Changing a nanobody's interface with a ubiquitin-related protein from Mycena

The target is a ubiquitin-related protein from Mycena, possibly a single domain of it: MSAASGEDVKPDVSKIHITVEFNGIQTTFLTKKNKPLFKVLNTFCEKIGVDRKTVKFNFEGVNIRGEETTAEELGIEDGDVIDGQIFQEGGCCLVI

The starting design is a 112-residue nanobody: EVQLVESGGGLVQAGGSLRLSCVASGIIVSNHRMAWYRQPPGNERDWVATIGSGRVNYADSVKGRFTVSRDNAKNTLYLQMNSLEPEDTATYYCWDFNNPIWGQGTLVTVSS

In silico complex, binder last:
């Protein structure tokens, strides 16, 4: 009979689900709350085929800056959504 | 212009308590996502706590000992620090994620 030690259900209060949204595309990540968000955001951009530098990400009106900013620093909790927008393009689609 | 002024730091014995204040001007504290950070001597700035969206989140190292609150009438953010340890020695800063500027900080020294 499997004891609790055989399960992967130990409390890990450091992990949360974060949904990243850009242009109607949503992806949900399970990530540690103390891990830099830029890793999640970079992975999102790689998956949808956009250059990370062309997208500005926000949480509840706060621009996520800096490569060391974490979900816990911003107060992001399980199930929260990060919103991506085209950065510095003014709606223009051309990227050189 | 947005300005954040930290105060309330000082020398305190281990196990003691101290309350820090962050008085804001140019913003309304309750409308912004705010945080406390600290910078131990000779180290990088560490996140302490964030208040926003009716929630407060704490770093594990301070959970249960530190409490963040706001006084909207005074436009002030507080950090109540209890059961202080020497490892809590740092310059403490308040931070506005909606308008990211650093104040001068307030030094807390916890002696054993």
């Amino acid at each position: 009979m499997s004891a609790a030690s055989g399960e992967d259900v130990k409390p890990d209060v450091s992990k949360i689900h974060i949904t990243v949204e850009f242009n109607g595309i949503q992806t949900t990540f399970l990530t540690k709350k103390n891990k830099p968000l830029f890793k999640v955001l970079n992975t999102f951009c790689e998956k949808i085929g956009v250059d990370r530098k062309t997208v500005k990400f926000n949480f509840e009106g706060v621009n996520i800056r800096g490569e060391e900013t974490t979900a816990e620093e911003l107060g992001i909790e399980d199930g929260d959504v990060i919103d991506g927008q085209i950065f510095q393009e003014g709606g223009c689609c051309l990227v050189i | 212009e947005v300005q954040l002024v930290e105060s309330g730091g000082g020398l305190v014995q281990a196990g003691g308590s101290l309350r820090l204040s962050c008085v804001a001007s140019g913003i309304i504290v309750s409308n912004h996502r705010m945080a406390w950070y600290r910078q131990p001597p000779g180290n990088e700035r560490d996140w302490v706590a964030t208040i926003g969206s009716g929630r407060v989140n704490y770093a594990d190292s301070v959970k249960g000992r530190f409490t963040v609150s706001r006084d909207n009438a005074k436009n002030t953010l507080y950090l109540q620090m209890n059961s202080l340890e020497p490892e809590d020695t740092a310059t403490y800063y308040c931070w506005d994620f909606n308008n990211p500027i650093w104040g001068q900080g307030t030094l807390v020294t916890v002696s054993s």

Every structure here is generated by a model, and every effect on binding is predicted from those structures, not measured. Residues are numbered sequentially along each chain, without an antibody scheme.

The nanobody sits on an acidic patch made of target loops and a bit of helix. In CDR1, its Arg33 reaches the target's Phe59, Glu60, Val62 and Leu74. In CDR2, Thr50, Ser53, Arg55 and Asn57 make polar contacts with target Glu60 and the stretch from Glu73 to Asp80. In CDR3, Phe97 lies against target Val62 and Leu74, and Pro100 against Arg65. From the framework, Tyr37 hydrogen-bonds to target Glu73, Trp47 rests on Glu72 and Glu73, and Lys63 sits near the like-charged target Lys33.

Each mutant is made from the best design so far, called the template, and compared with it. All changes are in the nanobody.

Mutant 1. Asn98Arg replaces a CDR3 residue that only grazes the target's Gly61 and Val62. The variant's affinity is estimated to be far lower than the template's, so Asn98 stays. The model cannot place the mutant with confidence, which leaves no new contacts to read. Arginine might seem suited to an acidic target, but there may be too little room for it beside this loop.

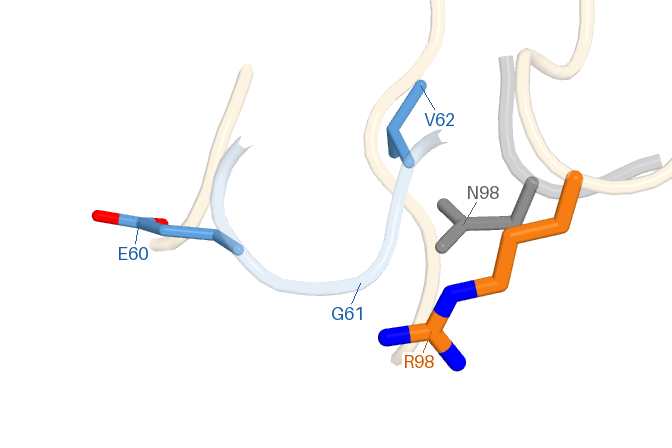
Asn98Arg laid onto the template's pose, with the old side chain in gray, the new one in orange and target Glu60, Gly61 and Val62 in blue. These views use one predicted model apiece and draw its polar contacts as dashes; some don't hold up in repeat predictions, and the text doesn't count them.

Mutant 2. Arg33His alters the CDR1 residue that packs against target Phe59 and Val62, forms a salt bridge with Glu60 and hydrogen-bonds to the Leu74 backbone. The model reports severely impaired binding, and the change is dropped. No reliable pose emerges. Histidine is shorter and mostly uncharged, so it probably cannot reproduce arginine's polar contacts.

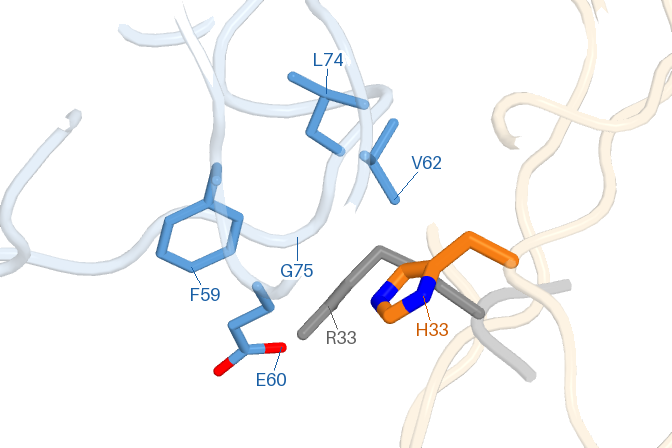
Arg33His, with target Phe59, Glu60, Val62 and Leu74.

Mutant 3. Arg33Leu puts a purely hydrophobic side chain at the same site, between target Phe59, Glu60, Val62 and Leu74. Predicted binding comes out much weaker than for the template, which keeps its arginine. Again the pose is uncertain. Leucine could in principle cover the nonpolar neighbors, but it offers nothing to Glu60 or to a backbone carbonyl.

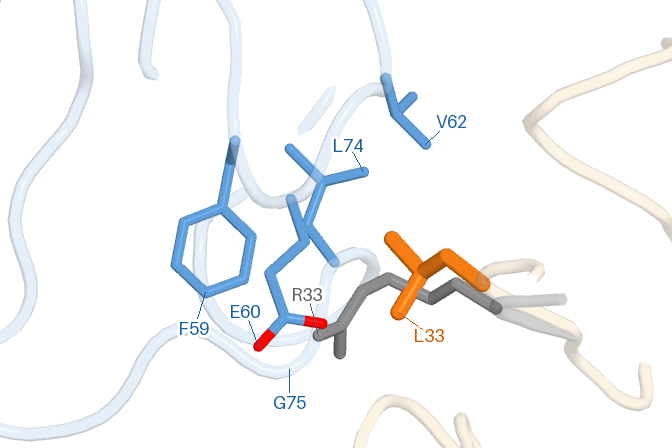
Arg33Leu, with target Phe59, Glu60, Val62 and Leu74.

Mutant 4. Pro100Val swaps out the CDR3 proline that rests against target Arg65. This is likely a wash for binding, and the template is unchanged. Valine makes no lasting contact with the target, while the nanobody's Arg33 picks up packing against target Leu74. Neither proline's rigid ring nor its contact with Arg65 seems to contribute much.

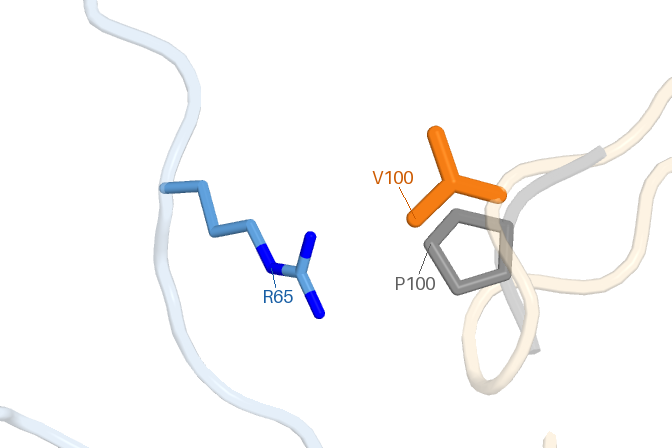
Pro100Val, with target Arg65.

Mutant 5. Phe97Tyr adds a hydroxyl to the CDR3 ring that lies on target Val62 and Leu74. Estimated affinity falls far below the template's, and the change is set aside. The model finds no convincing arrangement for the complex. One plausible cause is that the hydroxyl lands where it has no hydrogen-bond partner, and burying an unpaired polar group is costly.

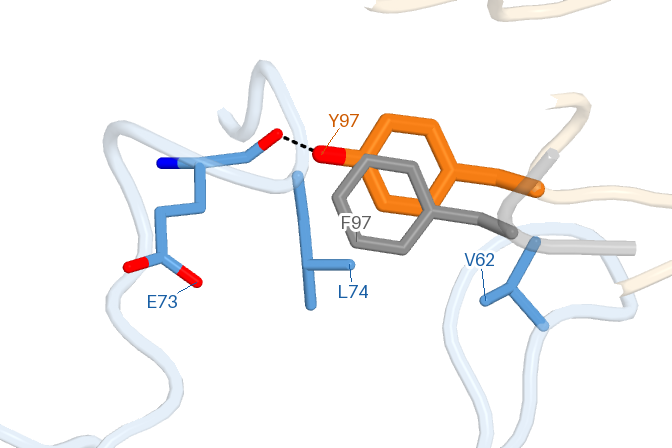
Phe97Tyr, with target Val62, Glu73 and Leu74.

Mutant 6. Thr50Arg lengthens a CDR2 residue that hydrogen-bonds to the backbone of target Glu73. The model indicates badly impaired binding, so Thr50 remains. There is no trustworthy pose to inspect. A threonine that reaches the target's backbone must already be close to it, so arginine probably does not fit, however attractive the nearby glutamates.

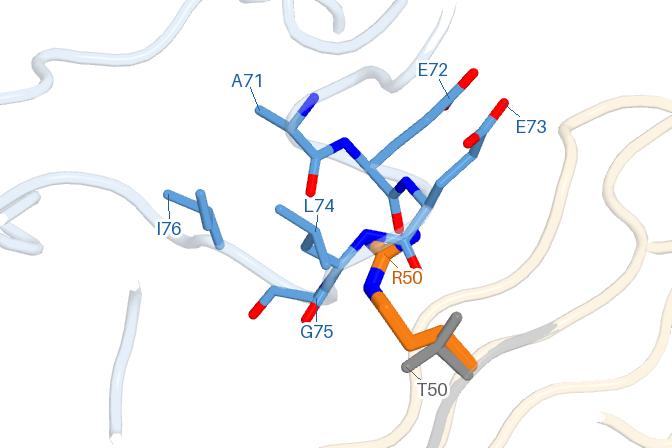
Thr50Arg laid onto the template's pose, with target residues Ala71 through Ile76.

Mutant 7. Asn98Asp keeps the shape of the residue that brushes target Gly61 and Val62 but gives it a negative charge. Computed binding comes out far weaker than for the template, and the change is discarded. The mutant has no dependable pose. Repulsion from target Glu60 is possible, but since both charges fare badly here, the neutral amide may matter in its own right.

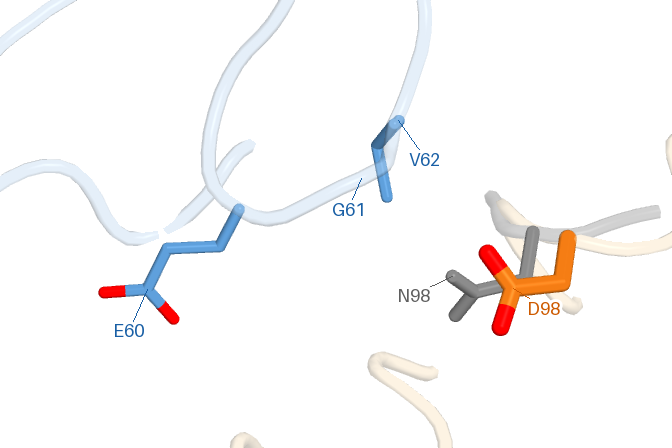
Asn98Asp laid onto the template's pose, with target Glu60, Gly61 and Val62.

Mutant 8. Arg33Tyr offers an aromatic ring and a hydroxyl in place of the arginine that contacts target Phe59, Glu60, Val62 and Leu74. It is likely a major setback for binding and is not kept. The model again settles on no clear pose. Tyrosine can pack and donate a hydrogen bond, but like histidine and leucine it lacks a firm positive charge for Glu60.

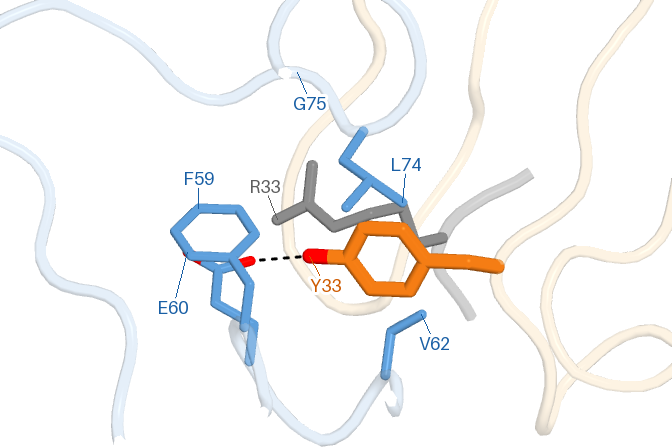
Arg33Tyr, with target Phe59, Glu60, Val62 and Leu74.

Mutant 9. Phe97Trp enlarges the ring that covers target Val62 and Leu74. The variant's affinity is estimated to be higher than the template's, and it becomes the new template. Tryptophan keeps both contacts, extends to target Thr69 and Glu73, and hydrogen-bonds to the Glu73 backbone. The broader ring probably fills the site better, and its NH finds a partner, as tyrosine's hydroxyl may have been unable to do.

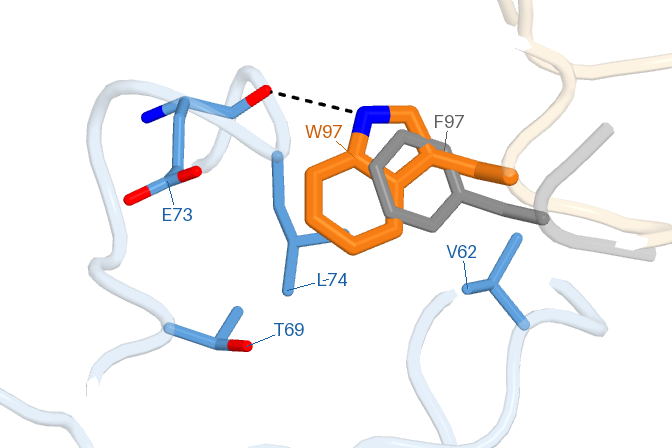
Phe97Trp, with target Val62, Thr69, Glu73 and Leu74.

Mutant 10. Ser30Glu changes a CDR1 residue with no consistent target contact. The model predicts improved binding, so Glu30 joins Trp97 in the template. The glutamate does not engage the target either, although the nanobody's Thr50 now packs against target Leu74. An indirect effect on how the nanobody sits is possible, but the contacts do not really explain the gain.

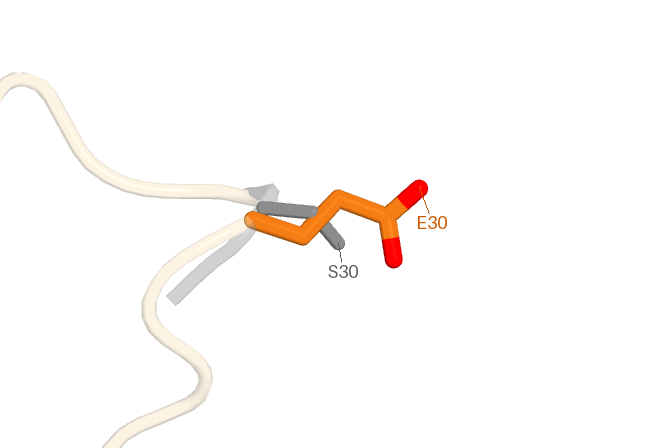
Ser30Glu, with no target residue close enough to draw.

Mutant 11. Trp97Phe restores the original ring, now alongside Glu30, where tryptophan touches target Val62, Thr69, Glu73 and Leu74. Modelled binding comes out much weaker than for the template, so Trp97 stays. Phenylalanine reaches only Val62 and Leu74, the bond to the Glu73 backbone disappears, and the nanobody's Thr50 loses its packing on Leu74. The reversal supports the idea that tryptophan's extra surface and hydrogen bond matter.

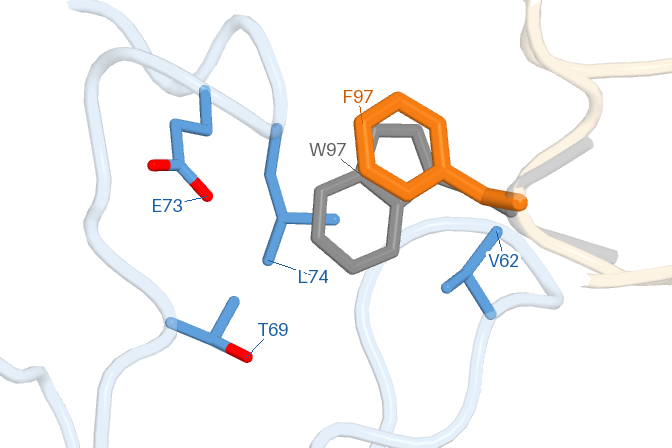
Trp97Phe, with target Val62, Thr69, Glu73 and Leu74.

Mutant 12. Arg55Lys keeps the charge of a CDR2 residue that forms salt bridges with target Glu77 and Asp80, packs on Glu77 and hydrogen-bonds to the Gly75 backbone. It is likely a large setback for binding, and Arg55 is retained. Lysine holds on to Glu77 alone. Elsewhere, the nanobody's Tyr37 gains a hydrogen bond to target Glu73, which this template lacks, while Thr50 slips off Leu74. Arginine's broad guanidinium group can apparently serve several partners at once, which lysine's single amine does not manage here.

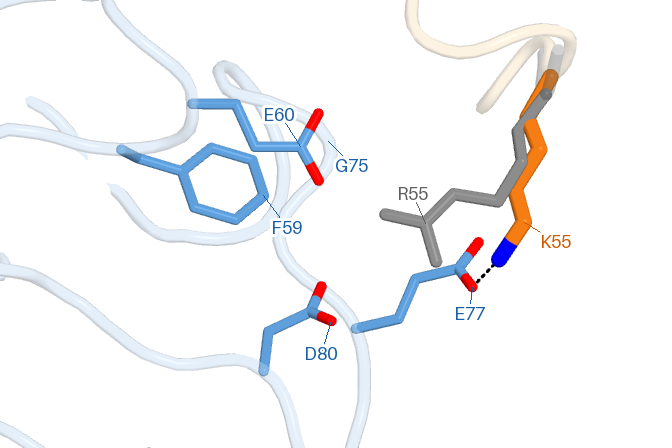
Arg55Lys, with target Gly75, Glu77 and Asp80.

Mutant 13. Pro100Asp places an acid where proline now only skims target Arg65. Affinity is estimated to be far lower than the template's, and the change is abandoned. No well-defined pose appears, despite the prospect of a salt bridge. Valine was tolerated, so losing proline is unlikely to be the cause; the negative charge may be unwelcome on this largely acidic surface.

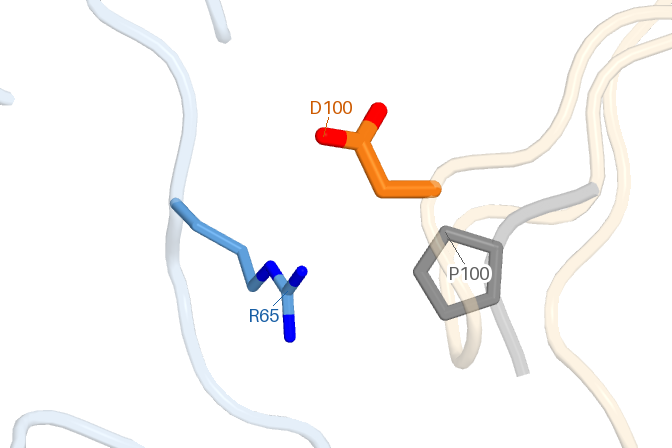
Pro100Asp, with target Arg65.

Mutant 14. Arg33Trp brings the largest aromatic side chain to the position that packs on target Phe59 and Val62 and bonds to Glu60 and Leu74. The model forecasts sharply impaired binding, and the template stands. Tryptophan packs against all four residues but makes neither the salt bridge nor the backbone hydrogen bond. The nanobody's Asn57 trades its bond to target Glu77 for one to the Glu72 backbone, and Thr50 loses Leu74. As the other replacements suggest, packing alone seems unable to substitute for arginine's polar contacts.

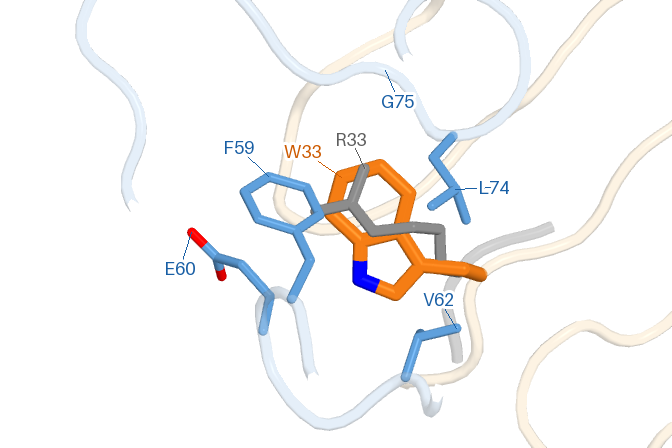
Arg33Trp, with target Phe59, Glu60, Val62 and Leu74.

Mutant 15. Asn57Tyr enlarges a CDR2 residue that lies on target Gly75 and hydrogen-bonds to Glu77. Predicted binding comes out far weaker than for the template, so Asn57 stays. Tyrosine rests on both residues but loses the hydrogen bond. The nanobody's Arg55 also gives up its bond to the Gly75 backbone and its packing on Glu77, and Thr50 loses Leu74, though Tyr37 gains a bond to Glu73. The bulky ring probably disturbs its neighbors in a closely fitted polar network.

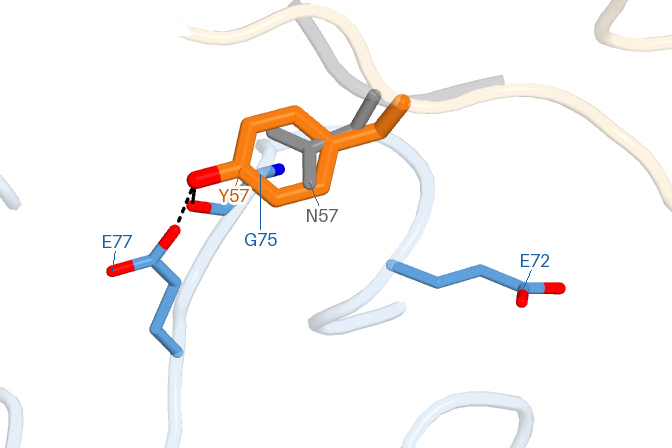
Asn57Tyr, with target Glu72, Gly75 and Glu77.

Mutant 16. Pro100Tyr puts an aromatic residue at the position that lightly touches target Arg65. This is likely an improvement in binding, and Tyr100 enters the template beside Glu30 and Trp97. Tyrosine packs against Arg65 and hydrogen-bonds to the backbone of both Asn63 and Arg65. It appears to have the reach that valine and aspartate lack, engaging this target loop without adding a charge.

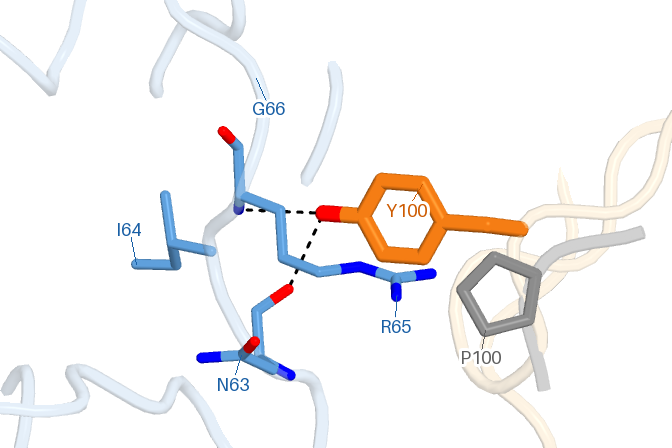
Pro100Tyr, with target Asn63, Ile64, Arg65 and Gly66.

Mutant 17. Asn98Gly removes the side chain that grazes target Gly61 and Val62. The variant's affinity is estimated to be lower than the template's, and the change is not adopted. Glycine makes no persistent contact with the target. Such a faint contact hardly explains why all three replacements do worse, so asparagine may also help hold CDR3 in shape.

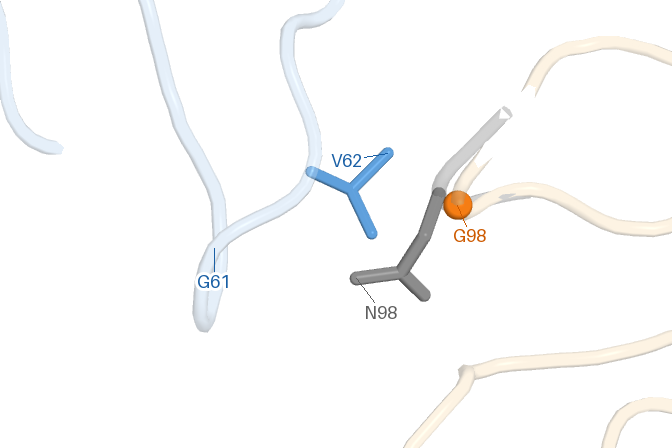
Asn98Gly, with target Gly61 and Val62.

Mutant 18. Gly54Asp adds an acid at a CDR2 position with no regular target contact. The model predicts essentially unaltered binding, and the template keeps its glycine. Aspartate also stays clear of the target, presumably far enough away for its charge to matter little.

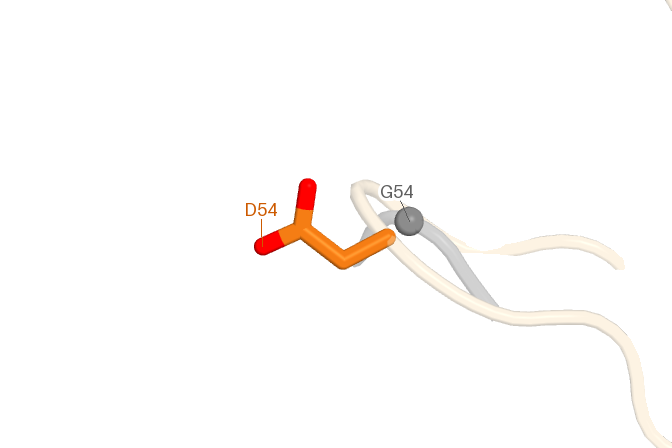
Gly54Asp, with no target residue close enough to draw.

Mutant 19. Val56Ile adds one carbon to another CDR2 residue that is not in steady contact with the target. Computed binding comes out about equal to the template's, so Val56 remains. Isoleucine gains no contact. Although it lies between Arg55 and Asn57, this side chain probably points away from the interface.

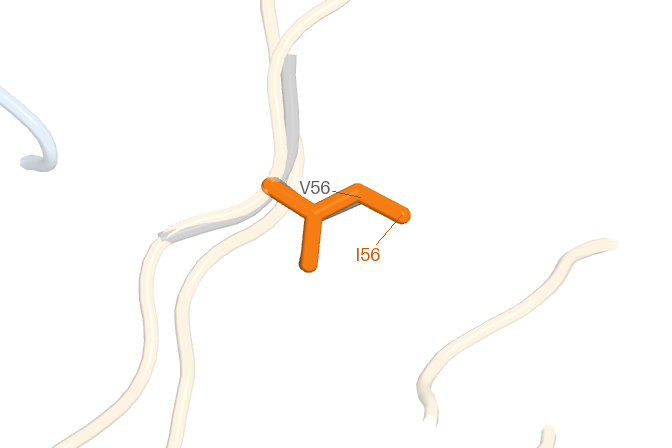
Val56Ile, with no target residue close enough to draw.

The best design overall is mutant 16, which carries Ser30Glu+Phe97Trp+Pro100Tyr. Its interface is modelled with confidence, and it is predicted to bind far better than the starting design.

Its sequence is: EVQLVESGGGLVQAGGSLRLSCVASGIIVENHRMAWYRQPPGNERDWVATIGSGRVNYADSVKGRFTVSRDNAKNTLYLQMNSLEPEDTATYYCWDWNNYIWGQGTLVTVSS

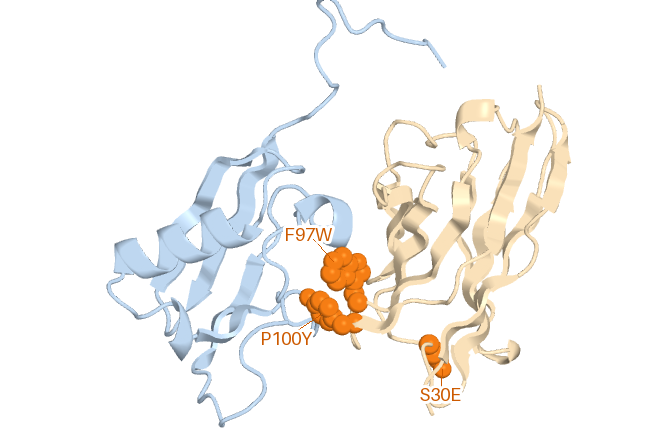
The whole final complex, with the target in pale blue, the nanobody in pale orange and the side chains that differ from the start as orange spheres.

On this target, the predictions favor a binder that pairs two arginines with the acidic patch. The nanobody's Arg33 bridges to target Glu60 while packing on Phe59, Val62 and Leu74, and its Arg55 spans target Gly75, Glu77 and Asp80. Around them, small polar residues fit: Thr50 against the target's Glu73 backbone, Ser53 at Glu60 and Asn57 at Glu77. Framework Tyr37 and Trp47 cover the target's Glu72 and Glu73, though neither is varied here.

In CDR3, the predictions favor aromatic residues that both pack and hydrogen-bond to the target's backbone: tryptophan at 97, over target Val62, Thr69, Glu73 and Leu74, and tyrosine at 100, along target Asn63 and Arg65. They also prefer asparagine at 98 and, for no clear reason, glutamate at 30. Positions 54 and 56 tolerate the one change tried at each.

The predictions argue against replacing either arginine, even with lysine at 55, and against bulky residues at 50 or 57, phenylalanine or tyrosine at 97, a charge or glycine at 98, and aspartate at 100. An opposite charge nearby is not enough on this surface, where the favored side chains also have the length and shape to meet their partners.